Shaping a minibinder around a phenylalanine of ribosomal protein L18e

A phenylalanine stands out from a lysine-rich helix of the archaeal 50S ribosomal protein L18e, offering a flat, nonpolar ring to a partner. This protein, possibly shown here as a single domain, is the target for a 94-residue minibinder.

Target sequence: MKPTGPSNESTRRLAVGLEKYGKKNNAGIFVDLSRRLNKPRRNRAKVNLFKLSLLGKKFGEKKLVVPGKVLGTGKLSAALDVYALEFSESAKSKIIEIKGKAKSLKELLDGKVNAKDLVIVV

Starting binder sequence: QSEEAEEEILQLAIEILDELLAKAKEGGYASFEAFVEANRDFFPEARDRLRELARSAGFEDADELAEELLDDIKDIVYYEFNDGGRYIVRDEYQ

Folding the sequences together gives this model.
Amino acid sequence: MKPTGPSNESTRRLAVGLEKYGKKNNAGIFVDLSRRLNKPRRNRAKVNLFKLSLLGKKFGEKKLVVPGKVLGTGKLSAALDVYALEFSESAKSKIIEIKGKAKSLKELLDGKVNAKDLVIVV
Amino acid sequence: QSEEAEEEILQLAIEILDELLAKAKEGGYASFEAFVEANRDFFPEARDRLRELARSAGFEDADELAEELLDDIKDIVYYEFNDGGRYIVRDEYQ
Repeated sequence: MKPTGPSNESTRRLAVGLEKYGKKNNAGIFVDLSRRLNKPRRNRAKVNLFKLSLLGKKFGEKKLVVPGKVLGTGKLSAALDVYALEFSESAKSKIIEIKGKAKSLKELLDGKVNAKDLVIVV
Repeated sequence: QSEEAEEEILQLAIEILDELLAKAKEGGYASFEAFVEANRDFFPEARDRLRELARSAGFEDADELAEELLDDIKDIVYYEFNDGGRYIVRDEYQ
């Protein structure tokens, strides 16, 4: 339970923080992100690198935000700026290898990233 | 699965995505559903191309991979027709 990913309590605190930030700044995407983190773990997003590559092609300059886990299956065609709740070790390695960024959702919140720069991926 | 195989699959998926986006842009379709109906033969053919490539490359779940890739491509194309939001969402419980 705890050894394999973020605790339920840390995820709950993150969801509260995202909701507060979104409401304070009239940025609905953060409220939506919070709502998605409140899902049971088994129902949260699982996104592989193939999907991130296709979305990167479409949304090149955007930051991709996964309210769940990024899986290592697939290939990246470009350096992507990715935020997620979790990354598998292979996914993180592949993102960094091609000079992308693999950051936590806490880093997203603490960095006060502009809503206009984000795309939620599920 | 080798890095070369994953690269080939990715390149085919990108090619399919680019073609569908071009068709969507050119066609003046009233909705995503109209676009899909007008191009209904394209989707099974694209799925089959992805499946064959994944099988020949030795992917254990080639059928599932092809279905997932095509679904992802269709989601991206869908947002060309519903360009009101800032994000792509695929919710299995909609």

All structures and effects here are computational: a model's prediction, not an assay, decides each outcome.

The phenylalanine is target F50, and the binder surrounds it with E6, I9 and L10 from helix 1 and L65 and L69 from helix 3. Farther along the target helix, L54 and L55 extend the nonpolar surface, flanked by K51, K57 and K58. The binder's tail loop reaches the target strand bearing V119 and I120. Every mutation is in the binder, and each mutant is compared with the parent sequence, the best design so far.

The first mutant combines L to Y at position 10 with L to M at position 65. The predicted effect on binding is strongly unfavorable. In the parent, L10 nestles among target F50, S53, K75 and S77, and L65 also touches F50. The mutant has no reliable placement on the target. Tyrosine may be too bulky for this niche, but either mutation could be responsible.

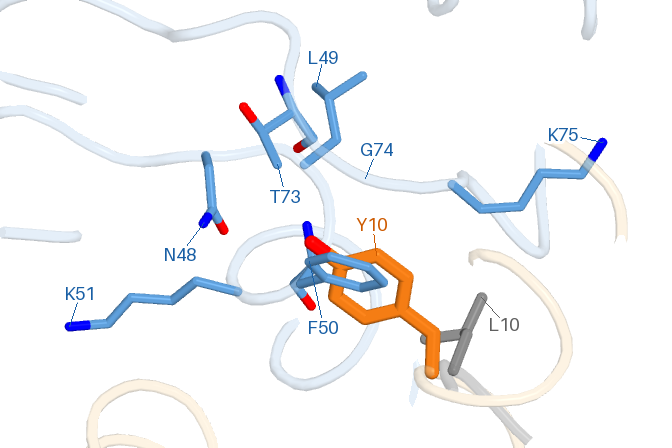
L to Y at position 10, overlaid on the parent pose near target F50, G74 and K75, with the old side chain gray, the new one orange and target residues blue. Throughout, dashed lines are the polar contacts of just the one model drawn; the text counts only contacts that most of the models share.

Against the parent sequence, E to Y at position 80 with R to I at position 86 likely loses heavily on binding. E80, in helix 3, forms a salt bridge with target K58, while R86, in the tail, rests on target K116. No dependable pose emerges. Tyrosine cannot supply the negative charge that K58 pairs with, which may contribute.

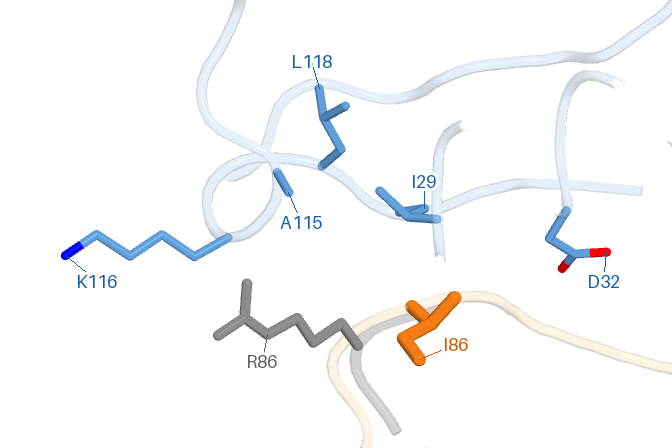
R to I at position 86, with target I29, D32 and K116.

The binder bearing E to D at position 6 and E to A at position 7 is predicted to hold the target better than the parent. D6 still touches target F50 and G74 but gives up the hydrogen bond to the G74 backbone and the salt bridge with target K94. A7 keeps the contact with target K75. Lost bonds do not explain a gain, though shorter side chains may sit more easily against this target loop. This mutant becomes the parent sequence.

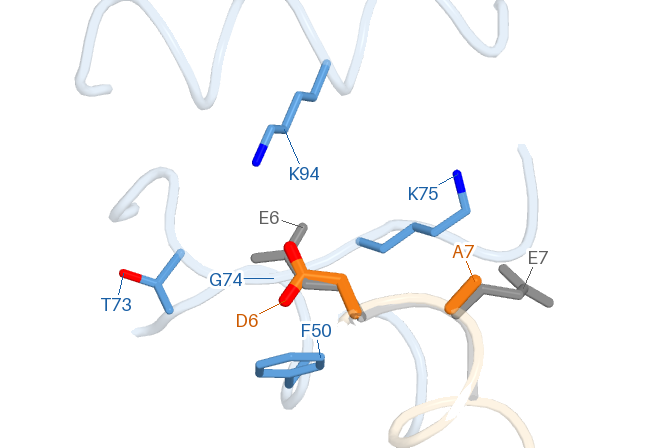
E to D at position 6 and E to A at position 7, with target F50, G74, K75 and K94.

For D to E at position 18 with L to Y at position 65, the computed effect is severely unfavorable. Parent D18 pairs with target K57 and L65 lies on target F50, whereas the mutant cannot be placed with confidence. Glutamate preserves the charge, so a large polar ring crowding F50 is the more plausible cause.

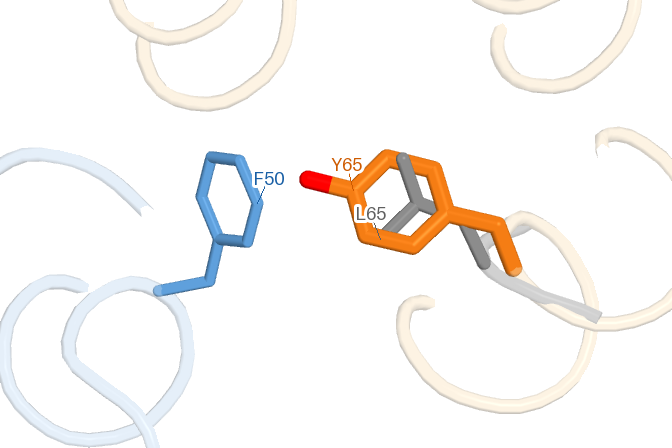
L to Y at position 65, overlaid on the parent pose beside target F50.

L to M at position 17 with V to I at position 89 likely ties on binding. M17 covers target L54 and K57 just as leucine does. Residue 89 leaves target R36 and V122 for L55 and F59, and forms a backbone hydrogen bond with target I120. Binder D6 and L21 gain contacts, but D18 loses its salt bridge. These changes may cancel, and the parent stays.

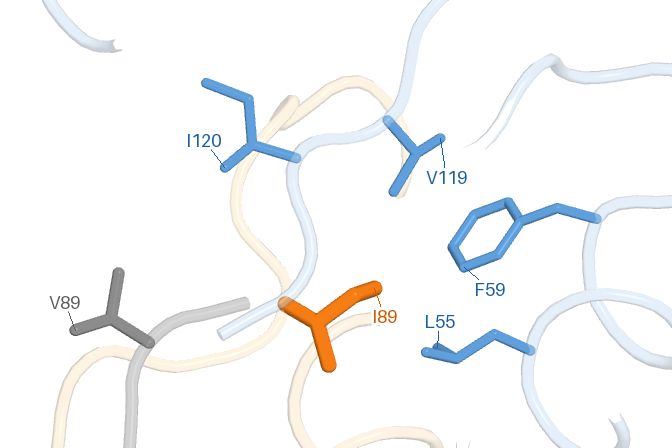
V to I at position 89 near target L55, F59 and I120, with the old binder overlaid on the new pose.

With I to V at position 88 and D to S at position 91, the binder is expected to stick about as well as the parent. I88 lies on target L55 and F59 and makes backbone hydrogen bonds with I120 and V122. V88 moves to target R36 and I120, and S91 merely grazes target K51. Binder V89 takes over L55, and both Y87 and V89 bond to the I120 backbone, so neighbors seem to compensate.

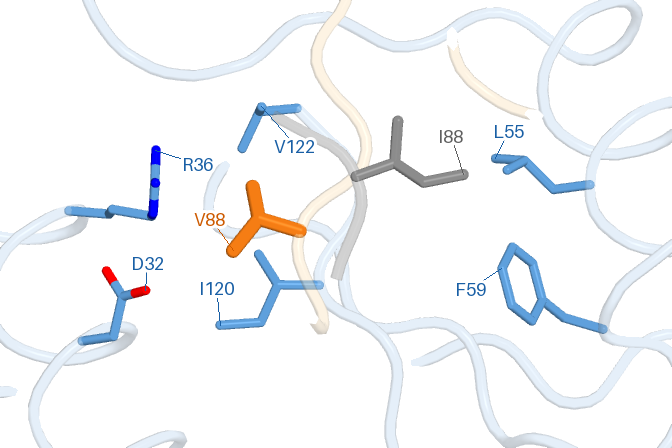
I to V at position 88, with target R36, L55, F59 and I120.

The modelled effect of G to P at position 85 with R to Q at position 86 is neutral. Both parent residues only brush the target around V119. P85 makes no lasting contact and Q86 remains peripheral, so there seems little to gain or lose.

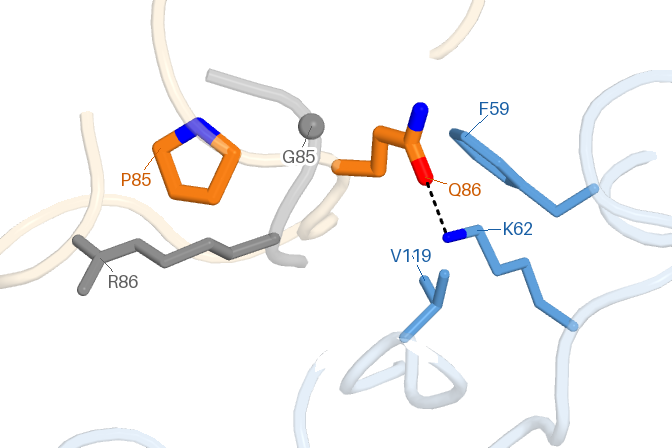
G to P at position 85 and R to Q at position 86, with target F59, K62 and V119.

Y to R at position 79 with R to Y at position 86 likely loses by a wide margin. Y79, in helix 3, lightly touches target K58 and F59. R79 loses that contact, perhaps repelled by the lysine, and Y86 only skims target R36 and I120. The whole pose shifts, with binder Y87 displacing I88 from target L55.

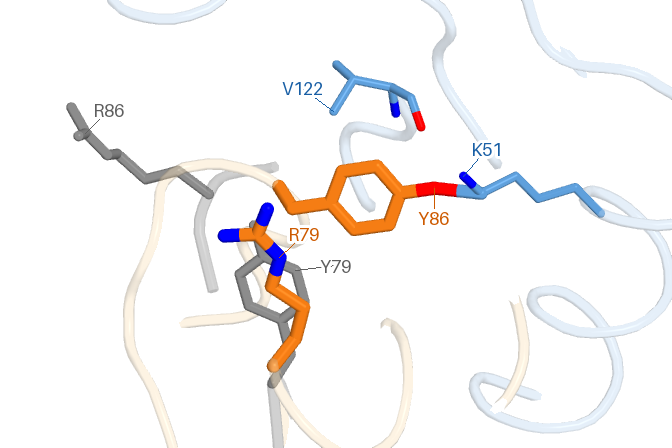
Y to R at position 79 and R to Y at position 86, with target K51 and V122 and the old binder overlaid on the new pose.

A binder carrying L to Y at position 10 and D to L at position 72 is predicted to stick far worse than the parent. Besides altering the leucine beside target F50, it removes the helix 3 acid that pairs with target K51. No trustworthy pose results. Tyrosine at position 10 has now fared badly with different partners, which strengthens the suspicion of crowding.

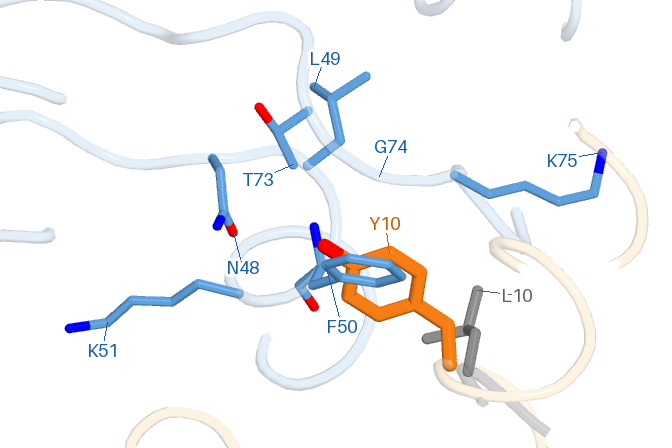
L to Y at position 10, overlaid on the parent pose near target F50, K51 and K75.

For E to R at position 80 with G to A at position 85, the predicted effect is strongly unfavorable. The salt bridge with target K58 disappears, and neither new residue keeps a steady contact. The tail also loses contacts with target I120 and R36. Binder D75 finds target K51, but this apparently cannot offset the losses, among them a charge reversal beside a lysine.

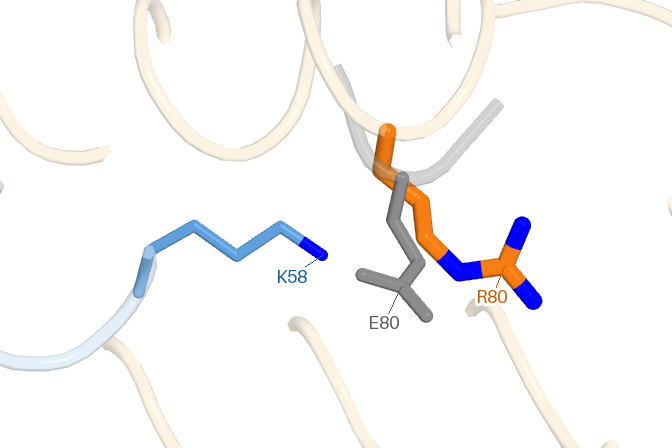
E to R at position 80, with target K58.

Against the parent sequence, D to N at position 6 with V to H at position 89 likely ties. The amide of N6 can donate a hydrogen bond, and one forms with the backbone of target G74. H89 keeps target V122 but loses R36. A gain and a loss may balance, and neither mutation is kept.

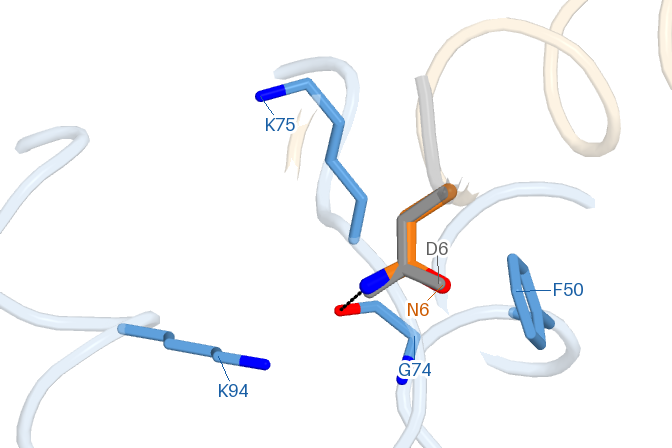
D to N at position 6, with target F50, G74 and K75.

The binder bearing D to N at position 6 and Y to T at position 87 is computed to grip better than the parent. N6 again bonds to target G74, while T87 only grazes target I120, on which tyrosine rests. The hydrogen bond may help, but N6 also appears in the preceding tie, so the credit belongs to the pair. This mutant becomes the parent sequence.

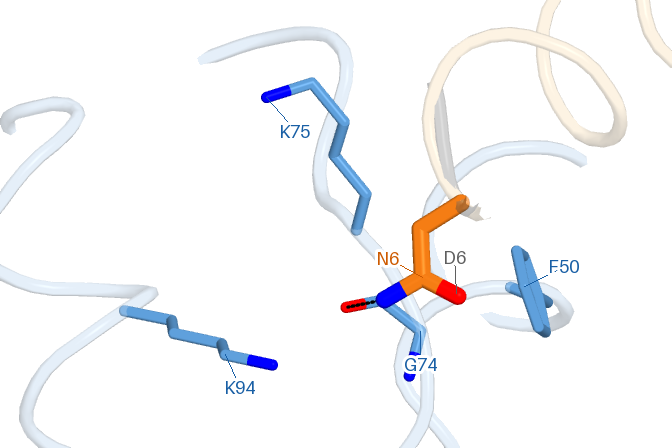
D to N at position 6, beside target F50, G74 and K94.

The predicted effect of N to D at position 6 with Y to L at position 79 is neutral. The bond to target G74 goes, and binder R90 comes near the like charge of target K51. Y79 lies firmly on target K58 and F59 in this parent, and leucine does the same, suggesting that an aromatic ring is unnecessary there.

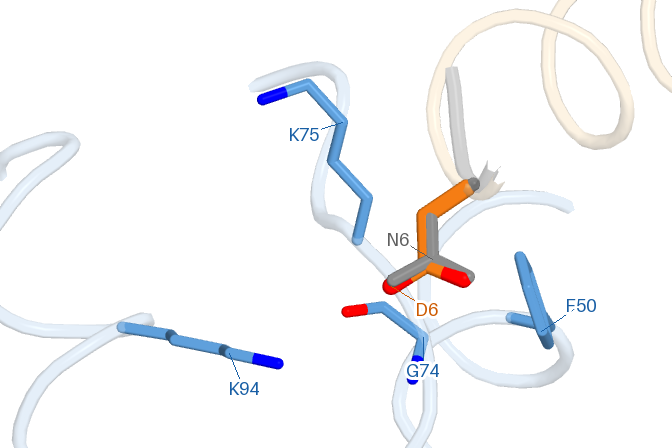
N to D at position 6, with target F50, G74 and K75.

L to F at position 21 with V to S at position 89 likely loses badly on binding. F21 gains a contact with target K58, but S89 loses the backbone hydrogen bond to target I120 and only brushes V122. Serine favors strand geometry less than valine does, which may loosen the tail. In helix 1, L10 also slips from target S77 and L17 from target K57.

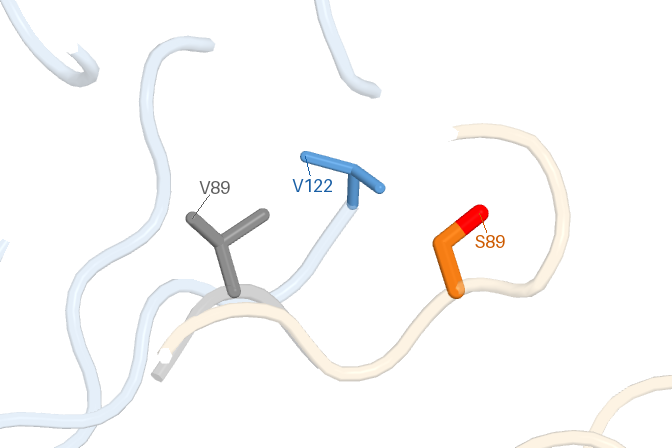
V to S at position 89 near target V122, with the old binder overlaid on the new pose.

With N to D at position 6 and I to V at position 88, the binder is expected to stick worse than the parent. The G74 hydrogen bond is lost, and V88 leaves target L55 and F59 for a glancing contact with I120. Each mutation appears earlier in a tie, but this time no neighbor takes over L55, a possible reason for the difference.

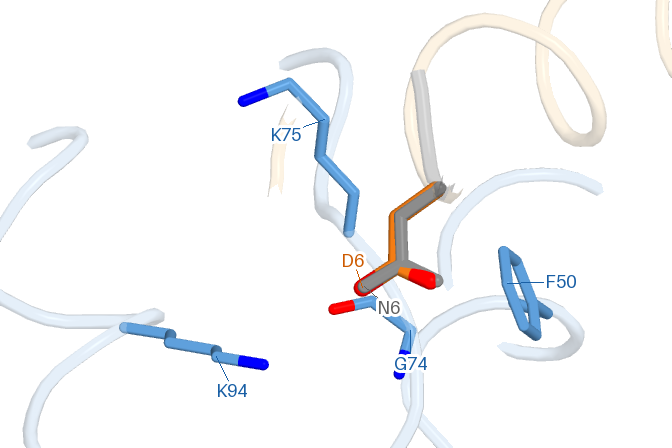
N to D at position 6, beside target F50, G74 and K94.

For N to E at position 6 with Y to A at position 79, the modelled effect is severely unfavorable. E6 keeps the G74 hydrogen bond and adds a salt bridge with target K94, but alanine is too short to reach target K58 and F59, and binder L10 loses target S77. New bonds, including some elsewhere, seem unable to replace the lost packing.

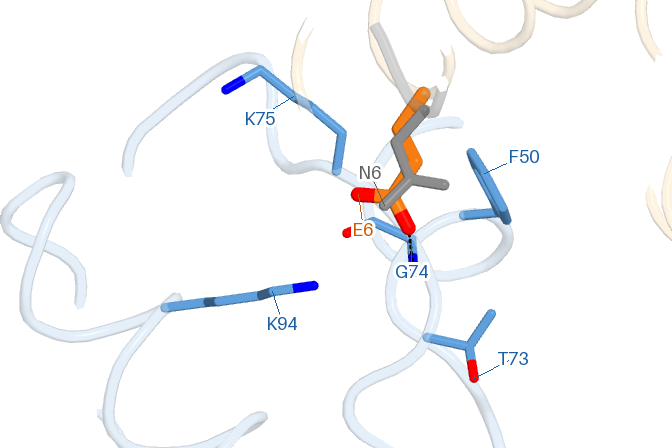
N to E at position 6, with target F50, G74 and K94.

Against the parent sequence, L to F at position 10 with R to Q at position 86 likely loses heavily. L10 fills its niche beside target F50, R86 has no steady contact, and the mutant has no credible pose. Since Q86 is tolerated in an earlier mutant, suspicion falls on the ring at position 10, even without tyrosine's hydroxyl.

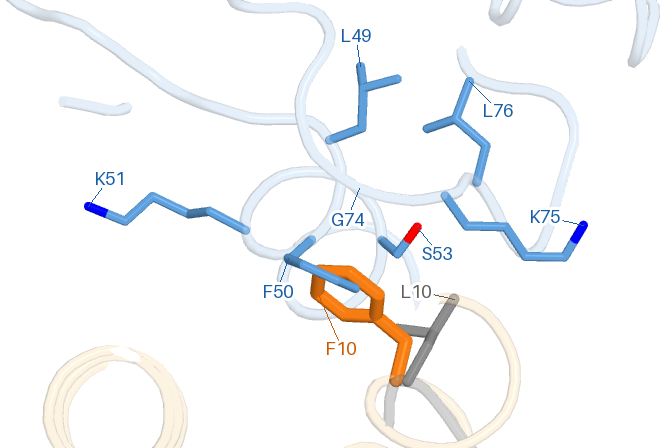
L to F at position 10, overlaid on the parent pose near target F50, S53 and K75.

The binder bearing Y to I at position 79 and R to H at position 90 is predicted to stick about as well as the parent. Isoleucine keeps target K58 and F59 covered. H90 lightly touches target I29, V119 and I120, where arginine has no lasting contact, and binder T87 gains a hydrogen bond to target K51. These additions bring no clear advantage, and the parent stays.

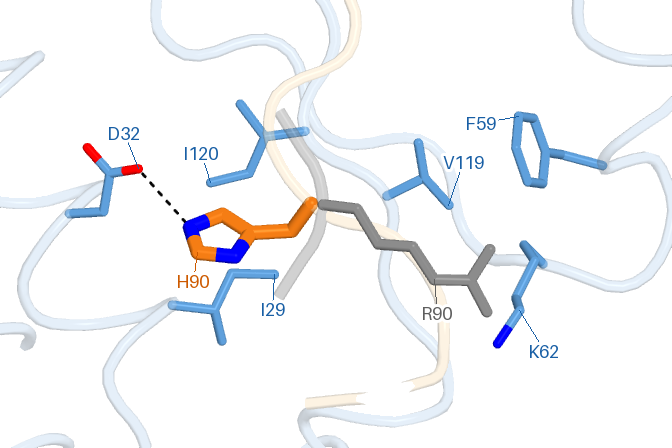
R to H at position 90, with target I29, V119 and I120.

The best design overall differs from the start by E to N at position 6, E to A at position 7 and Y to T at position 87. It is predicted to bind far better than the start, with a confidently modelled interface.

Final binder sequence: QSEEANAEILQLAIEILDELLAKAKEGGYASFEAFVEANRDFFPEARDRLRELARSAGFEDADELAEELLDDIKDIVYYEFNDGGRTIVRDEYQ

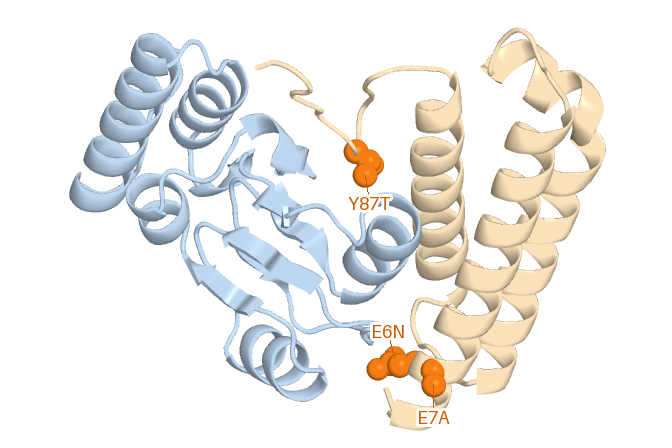
The final complex, with the target pale blue, the binder pale orange and the side chains that differ from the start as orange spheres.

Because mutations come in pairs, preferences at single positions remain inferences. The predictions favor an aliphatic cradle for target F50, built from binder I9, L10, L65 and L69, with short residues such as N6 and A7 against the adjoining target loop. Binder L17, I73 and I76 cover target L54, while the acids D18, D72 and E80 meet target K57, K51 and K58, respectively. Position 79 suits a sizable hydrophobic side chain, whether Y, L or I. In the tail, isoleucine at position 88 covers target L55 and F59, and a branched residue such as V89 pairs its backbone with target I120. The predictions argue against aromatic rings at position 10, replacing L65, removing the acids at positions 72 and 80, arginine or alanine at position 79, and serine at position 89.